The surface this nanobody covered was a stretch of strand and the helices beside it, on a glutaredoxin domain-containing protein from Cuscuta epithymum. It offered a varied set of handholds: exposed backbone, a pair of glutamates, a leucine and a methionine, and several small polar side chains. All the structures and effects described here were computed, with each design judged at its predicted interface, and none was measured.

The target: MAEMVNDLANEHPVVLFRKDEECCQCESIISLVQGNYGASLQIYNLDEQEEGDAMKEHLQSLGQLPAVYMGGNHLGSTEELLSMSITGTLKPTLLQVGAIFL

The starting nanobody: QVQLQESGGGLVQAGGSLRLSCAASGSISSALLITWYRQAPGKQREWVATMFRSGNVLYASSVEGRFTLSRDNAKNTVYLQMNSLKPEDTAVYYCNLVRDLREYWGQGTQVTVSS

In silico complex, binder last:
Amino acid sequence: MAEMVNDLANEHPVVLFRKDEECCQCESIISLVQGNYGASLQIYNLDEQEEGDAMKEHLQSLGQLPAVYMGGNHLGSTEELLSMSITGTLKPTLLQVGAIFL
Amino acid sequence: QVQLQESGGGLVQAGGSLRLSCAASGSISSALLITWYRQAPGKQREWVATMFRSGNVLYASSVEGRFTLSRDNAKNTVYLQMNSLKPEDTAVYYCNLVRDLREYWGQGTQVTVSS
């Protein structure tokens, strides 16, 4: 199951895995990535995925949902993205993984 | 309040290696972000690498494949292994820790790479 999650995460510069659209915590992630920087953000609603329960179990073994991947690497969740915005590391990271360009 | 102290800098020939250490006065196991920056004279501070709570690391393209960020939670110490050093890597290297949305900085350690 890790391979399936990693395959999906590697197809886009920034990927968000969430249970469903009612994810309140996801609004911060979406606002920081799409809203502030216009970055492409691929969102997967695990309740809509064929192997969604197994992917959910795998992601929860790594950390919390919602789960954020950048450049194919699991970064964490809302706290990590917020901290990156506050410290000024979010923009360079988005540039490095190709989610935005100048 | 966490204090950070970098060490391990020095003079090295191009192609050589150095291992930087960043000792923390408190626990790093709960750190949200661990970052190395560097600053050359007359230039803006440059992001080098960030380790996330997950253990995954993202590197600036200029150092990817040559630098490795790691940590030892038992020693409250962060490491930056720098291989295949180039004169362009000459800078003061700063360790940065984010814990509980608070940012902590070290004083920096000088790395000089001679040609």
């Amino acid at each position: 199951m890790a391979e399936m999650v990693n395959d999906l995460a590697n197809e886009h510069p920034v990927v968000l895995f969430r249970k469903d659209e009612e994810c309140c915590q996801c609004e911060s992630i979406i606002s920081l990535v799409q809203g502030n920087y216009g970055a492409s953000l691929q969102i997967y609603n695990l309740d809509e995925q064929e192997e969604g329960d197994a992917m959910k179990e795998h992601l929860q073994s790594l950390g919390q949902l919602p789960a954020v991947y950048m450049g194919g690497n699991h970064l964490g969740s809302t706290e990590e993205l917020l901290s990156m915005s506050i410290t000024g590391t979010l923009k360079p990271t988005l540039l490095q993984v190709g989610a935005i360009f100048l | 309040q966490v204090q950070l102290q970098e060490s391990g800098g020095g003079l090295v020939q191009a192609g050589g290696s150095l291992r930087l250490s960043c000792a923390a006065s408190g626990s790093i196991s709960s750190a949200l972000l661990i970052t190395w920056y560097r600053q050359a004279p007359g230039k803006q501070r440059e992001w080098v690498a960030t380790m996330f709570r997950s253990g995954n690391v993202l590197y600036a393209s200029s150092v990817e494949g040559r630098f490795t960020l790691s940590r030892d939670n038992a020693k409250n110490t962060v490491y930056l292994q720098m291989n295949s050093l180039k004169p362009e890597d000459t800078a003061v290297y700063y360790c940065n820790l984010v814990r509980d949305l608070r940012e902590y900085w070290g004083q920096g350690t000088q790395v000089t790479v001679s040609s």

Residues are numbered sequentially along each chain, without an antibody numbering scheme. In the starting model, the binder's CDR1 and CDR3 loops touched the helices, while CDR2 spanned both strand and helices. Its framework contributed too, through Y37, W47 and S61. Each step made one mutation in the running best and was compared with it.

## Step 1: Binder Y59

The predicted effect on affinity of Y to D at position 59 was detrimental. This CDR2 tyrosine had hydrogen-bonded to target Q96 through its backbone. Aspartate has the same backbone, so that contact alone did not explain the loss, and the mutant could not be placed reliably. The starting design stayed.

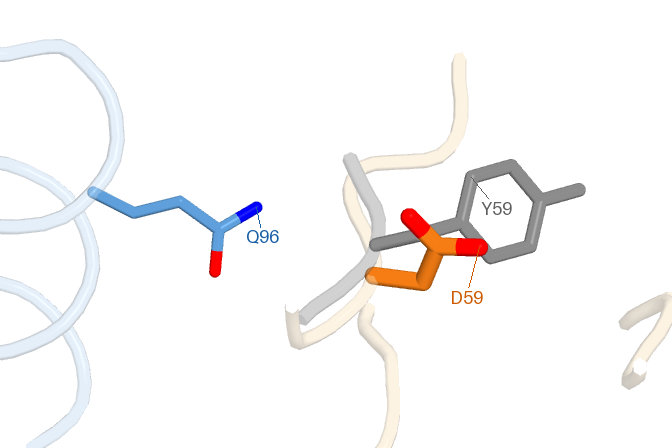
Y to D at position 59 near target Q96, with the old side chain gray, the new one orange and target residues blue. In every panel, a dashed line is a polar contact in that particular model; the text goes by what most predictions agree on, which may be fewer bonds.

## Step 2: Binder F52

In our computational screen, F to L at position 52 was predicted to weaken binding. The CDR2 phenylalanine had rested on target L75 and M84. No trustworthy pose emerged for leucine, but the smaller side chain may have covered this hydrophobic patch less fully. F52 was retained.

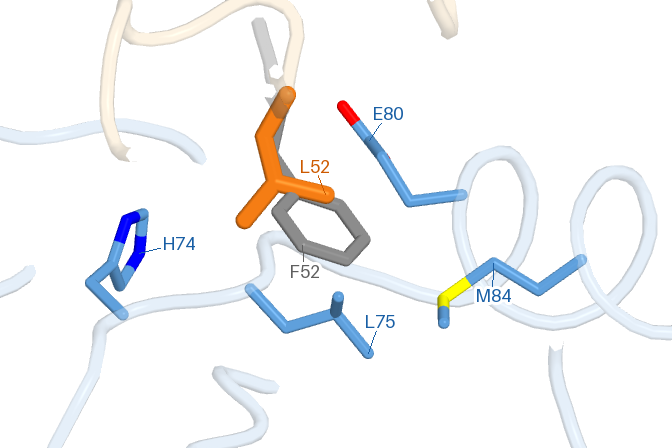
F to L at position 52, with target H74, L75, E80 and M84.

## Step 3: Binder L101

With L to F at position 101, the binder was predicted to bind about as strongly as the running best. The CDR3 leucine had only grazed target S83, so there was probably little to lose, although the mutant's placement was uncertain. The mutation was not carried forward.

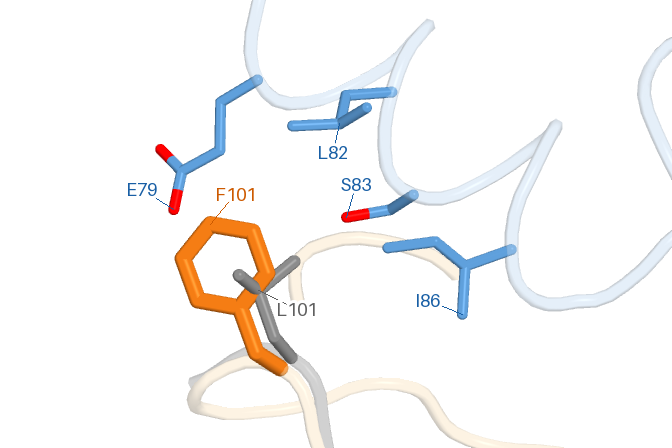
L to F at position 101, with target E79, L82, S83 and I86.

## Step 4: Binder N56

N to L at position 56 appeared detrimental to predicted binding and was dropped. In CDR2, the asparagine had lain against target N73 and hydrogen-bonded to the backbone of H74. A leucine side chain cannot make that bond, a plausible cause even though the new complex was not modelled with confidence.

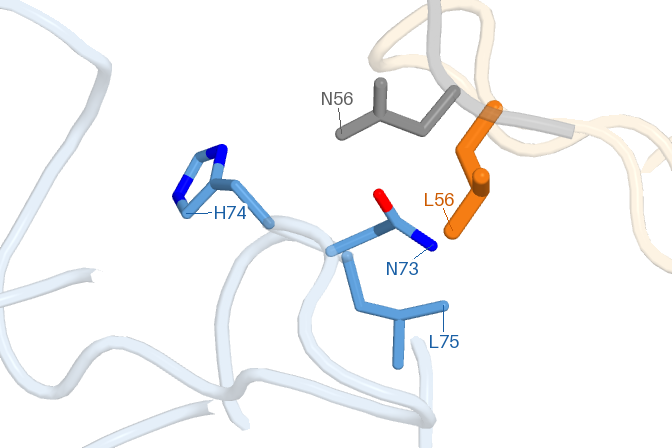
N to L at position 56, beside target N73, H74 and L75.

## Step 5: Binder S54

The computed effect on affinity of S to N at position 54 was beneficial, and this design became the running best. Both CDR2 residues hydrogen-bonded to the backbone of target H74. Serine's packing against H74 disappeared, as did that of binder N56 against target N73. The contacts therefore did not explain the gain, though the longer amide may have offered better bonding geometry.

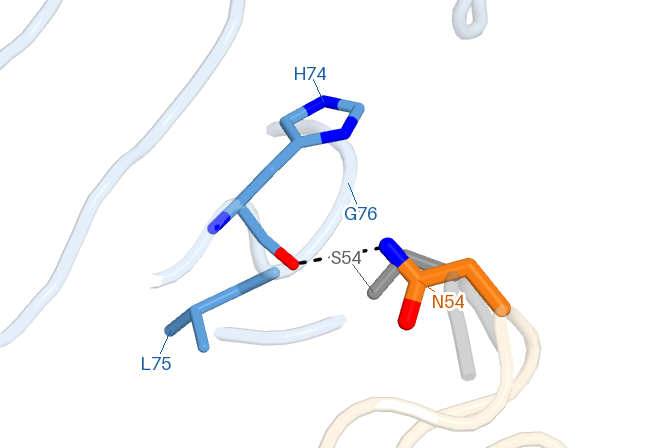
S to N at position 54, beside target H74, L75 and G76.

## Step 6: Binder L58

Our screen predicted that L to G at position 58 would greatly weaken binding. In the running best, this CDR2 leucine had touched target N73, L75 and T93. Glycine gave no dependable pose; removing the side chain presumably sacrificed that packing and may have loosened the backbone. Leucine stayed.

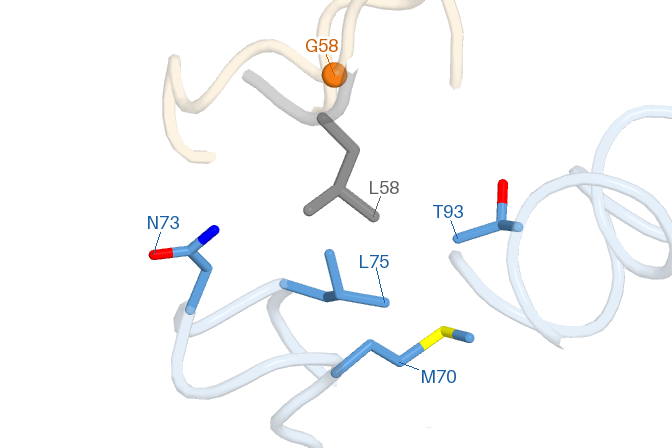
L to G at position 58, with target M70, N73, L75 and T93.

## Step 7: Binder N54

We evaluated N to F at position 54, and predicted binding was far weaker than for the running best. Phenylalanine has no polar group to replace asparagine's hydrogen bond to the target H74 backbone. That loss and the added bulk were likely culprits, though the mutant's position remained unresolved.

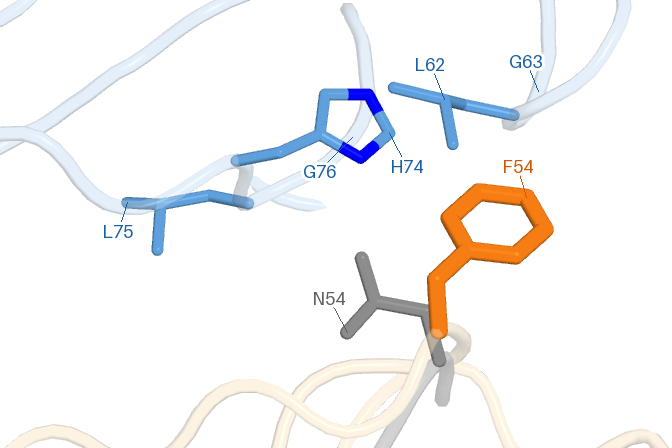
N to F at position 54, with target L62, G63 and H74 to G76.

## Step 8: Binder N54

N to L at position 54 appeared highly detrimental to modelled binding, and again no reliable pose emerged. Leucine is close to asparagine in size but nonpolar, suggesting that the hydrogen bond to target H74 mattered apart from any question of bulk. N54 remained.

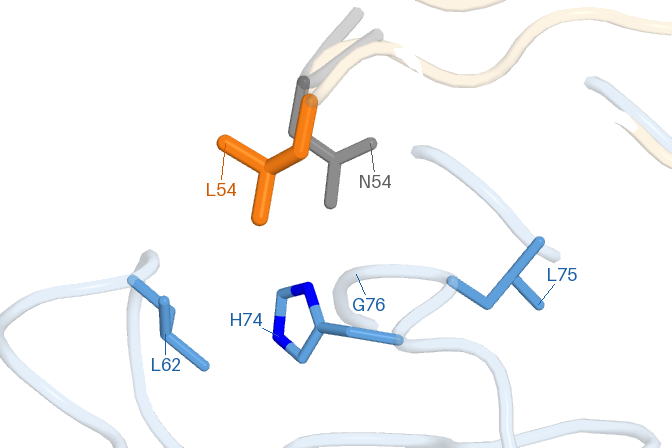
N to L at position 54, with target L62 and H74 to G76.

## Step 9: Binder L33

The expected effect on affinity of L to Y at position 33 was severely detrimental. This CDR1 leucine had nestled against target S83 and M84. Tyrosine's long, rigid ring may not have fitted so close to the helix, but the model was too uncertain to show it. L33 was kept.

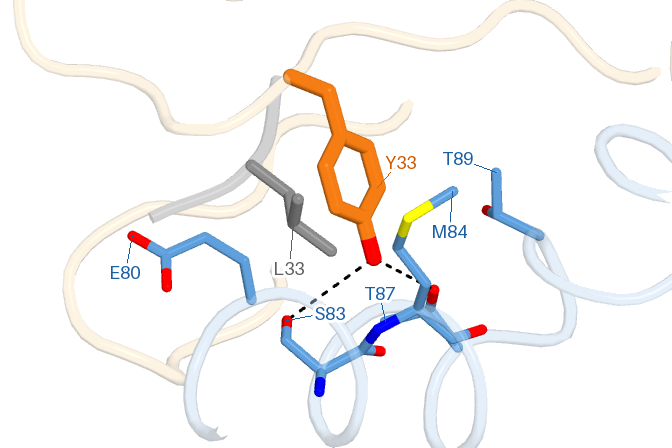
L to Y at position 33, with target E80, S83, M84, T87 and T89.

## Step 10: Binder N54

In the screen, N to Y at position 54 was predicted to weaken binding. Tyrosine lay against target G63, H74 and G76, and binder S61 gained a backbone hydrogen bond to target Q96. However, the bond from position 54 to the H74 backbone was gone, and the new contacts apparently could not compensate. Asparagine stayed.

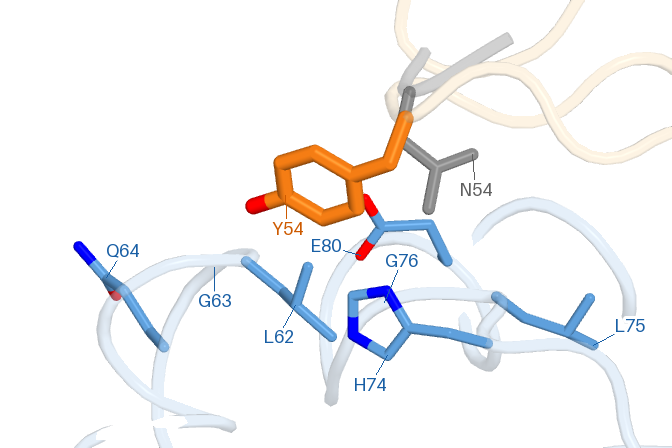
N to Y at position 54, among target residues including G63, H74 and G76.

## Step 11: Binder R53

With R to K at position 53, the binder was expected to bind more weakly than the running best. The CDR2 arginine had formed salt bridges with target E79 and E80. Lysine preserves the charge, but its single amine may span two carboxylates less well than arginine's broad guanidinium group. Its pose was uncertain, and R53 remained.

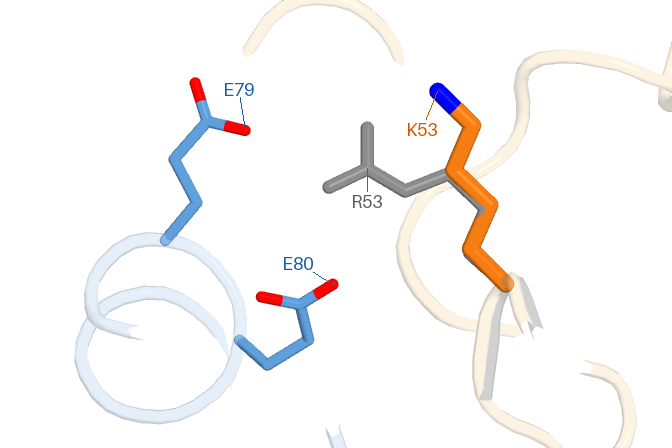
R to K at position 53, beside target E79 and E80.

## Step 12: Binder E103

E to Q at position 103 appeared beneficial to predicted binding and joined N54 in the running best. The CDR3 glutamate had touched target T87, whereas glutamine reached both I86 and T87. A neutral amide probably suited these uncharged residues better. Elsewhere, binder S61 gained a backbone hydrogen bond to target Q96 while binder E64 lost its bond there, and binder W47 and L58 lost contact with target T93.

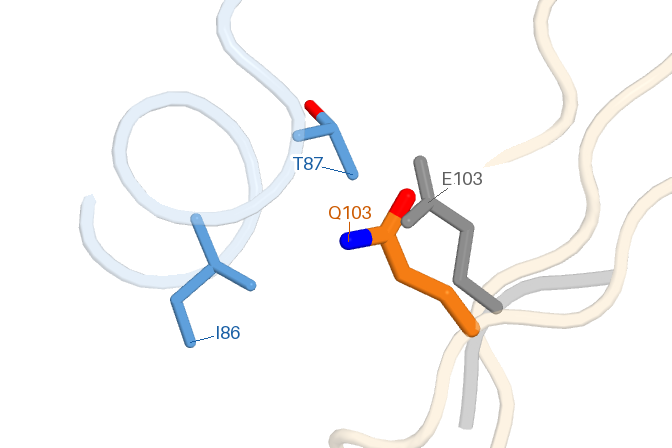
E to Q at position 103, beside target I86 and T87.

## Step 13: Binder Q103

The modelled effect on affinity of Q to N at position 103 was detrimental, so glutamine stayed. One methylene shorter, asparagine lost target I86 and only brushed T87, which suggested that reach mattered. Binder Y37 traded packing for a hydrogen bond at target T89, and binder W47 and E64 regained their contacts with target T93 and Q96, evidently without making up the difference.

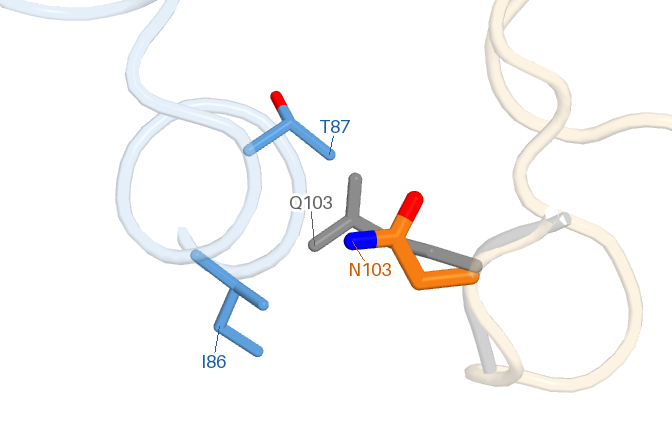
Q to N at position 103, beside target I86 and T87.

## Step 14: Binder R53

Screened on the design now carrying Q103, R to K at position 53 was predicted to weaken binding sharply. Arginine had still bridged target E79 and E80, and the lysine variant again could not be positioned with confidence. Positive charge alone seemed insufficient, and arginine was kept.

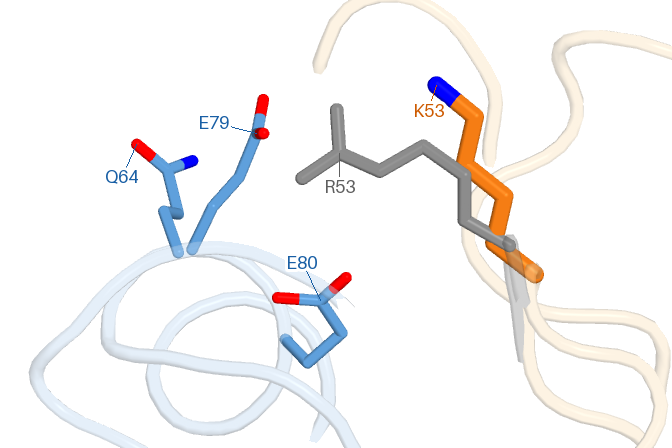
R to K at position 53, with target Q64, E79 and E80.

## Step 15: Binder T50

We evaluated T to I at position 50, and this binder was predicted to bind far more strongly than the running best, which it replaced. The CDR2 threonine had scarcely reached target T89, while isoleucine settled against it. The larger, nonpolar side chain probably filled a gap.

The surroundings shifted as well. Binder W47 and S61 gained packing against target T93 and Q96, respectively, and binder Q103 formed a hydrogen bond to the target I86 backbone. Binder L32 lost its contact with target E80.

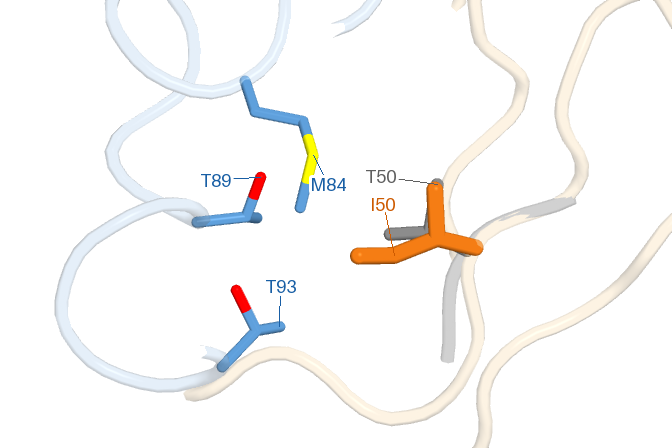
T to I at position 50, with target M84, T89 and T93.

## Step 16: Binder L58

L to V at position 58 appeared inconsequential for predicted binding. Valine held on to target N73 but lost leucine's contact with L75. Set beside the glycine result, this suggested that a smaller hydrophobic side chain was enough, provided there was one. The running best kept leucine.

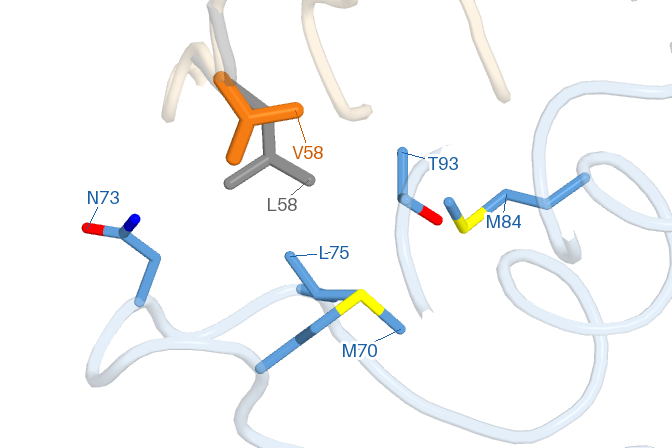
L to V at position 58, with target M70, N73, L75, M84 and T93.

## Step 17: Binder L32

No appreciable effect on affinity was expected from L to G at position 32. The CDR1 leucine had leaned on target E79, whereas glycine only skimmed E80, and binder V98 picked up a contact with target S83. Either leucine contributed little or the new contact offset its removal. The mutation was not kept.

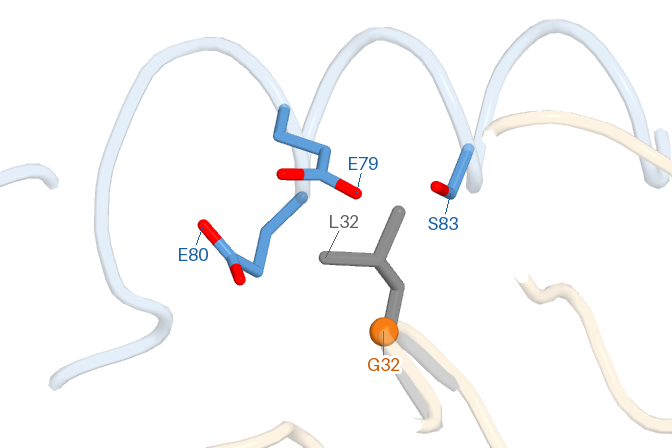
L to G at position 32, with target E79, E80 and S83.

## Step 18: Binder Q103

Our screen predicted weaker binding for Q to R at position 103. Arginine still touched target T87, but it lost glutamine's packing against I86 and the hydrogen bond to that residue's backbone. A long, charged side chain seemed a poorer match here, and Q103 stayed.

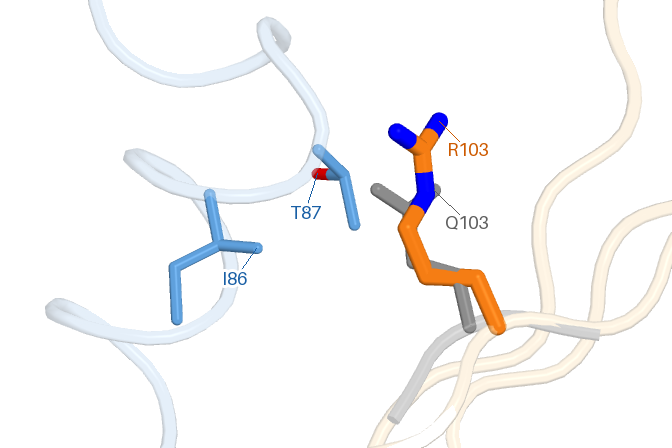
Q to R at position 103, beside target I86 and T87.

## Step 19: Binder F52

With F to R at position 52, the binder was computed to bind far more weakly than the running best. Phenylalanine had covered target L75, E80 and M84. The mutant adopted a different pose, in which arginine touched target E80 and hydrogen-bonded to S83 but left both hydrophobic residues behind. That patch probably accommodated a charge poorly, and the mutation was dropped.

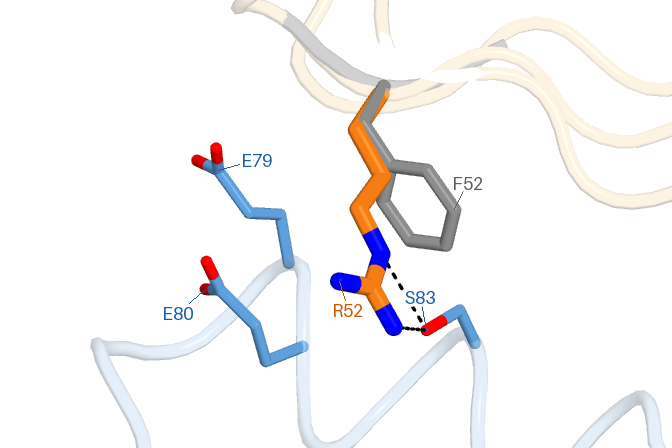
F to R at position 52, with the old binder laid onto the new pose beside target E79, E80 and S83.

## The resulting design

The overall best came from step 15 and was predicted to bind far better than the start. It carried three mutations: T to I at position 50, S to N at position 54 and E to Q at position 103. Its interface was modelled with confidence.

Its sequence: QVQLQESGGGLVQAGGSLRLSCAASGSISSALLITWYRQAPGKQREWVAIMFRNGNVLYASSVEGRFTLSRDNAKNTVYLQMNSLKPEDTAVYYCNLVRDLRQYWGQGTQVTVSS

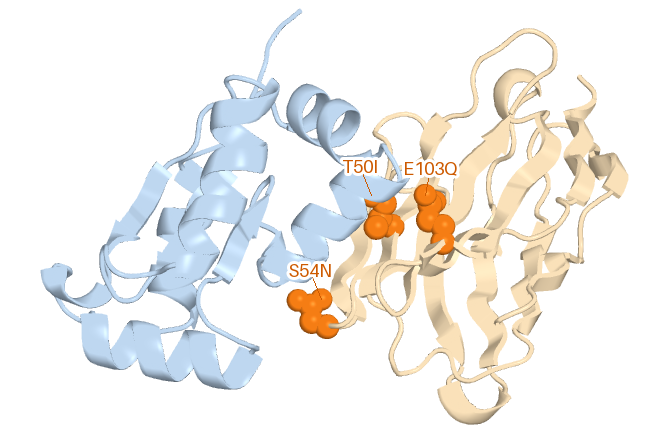
The whole final complex, with the target pale blue, the binder pale orange and side chains that differ from the start as orange spheres.

## What this target wanted

The predictions favored well-fitted hydrophobic side chains on the binder: isoleucine at 50 against target T89, phenylalanine at 52 over L75 and M84, leucine at 33 against S83 and M84, and leucine or valine at 58 beside N73. Binder Y37 and W47 added framework contacts along the helices, though neither was mutated.

Around that packing, they favored specific polar partners. Arginine at binder position 53 engaged target E79 and E80, asparagines at 54 and 56 bonded to the target H74 backbone, and glutamine at 103 reached the target I86 backbone. Binder positions 32 and 101 each tolerated the one substitution tried.

The models argued against leucine or arginine at 52, tyrosine at 33, glycine at 58 and aspartate at 59. They also disfavored trading the hydrogen bonds at 54 and 56 for hydrophobic bulk. Even lysine at 53 and asparagine at 103 fell short, so the predictions favored matching each side chain's length and shape to this surface as closely as its charge and polarity.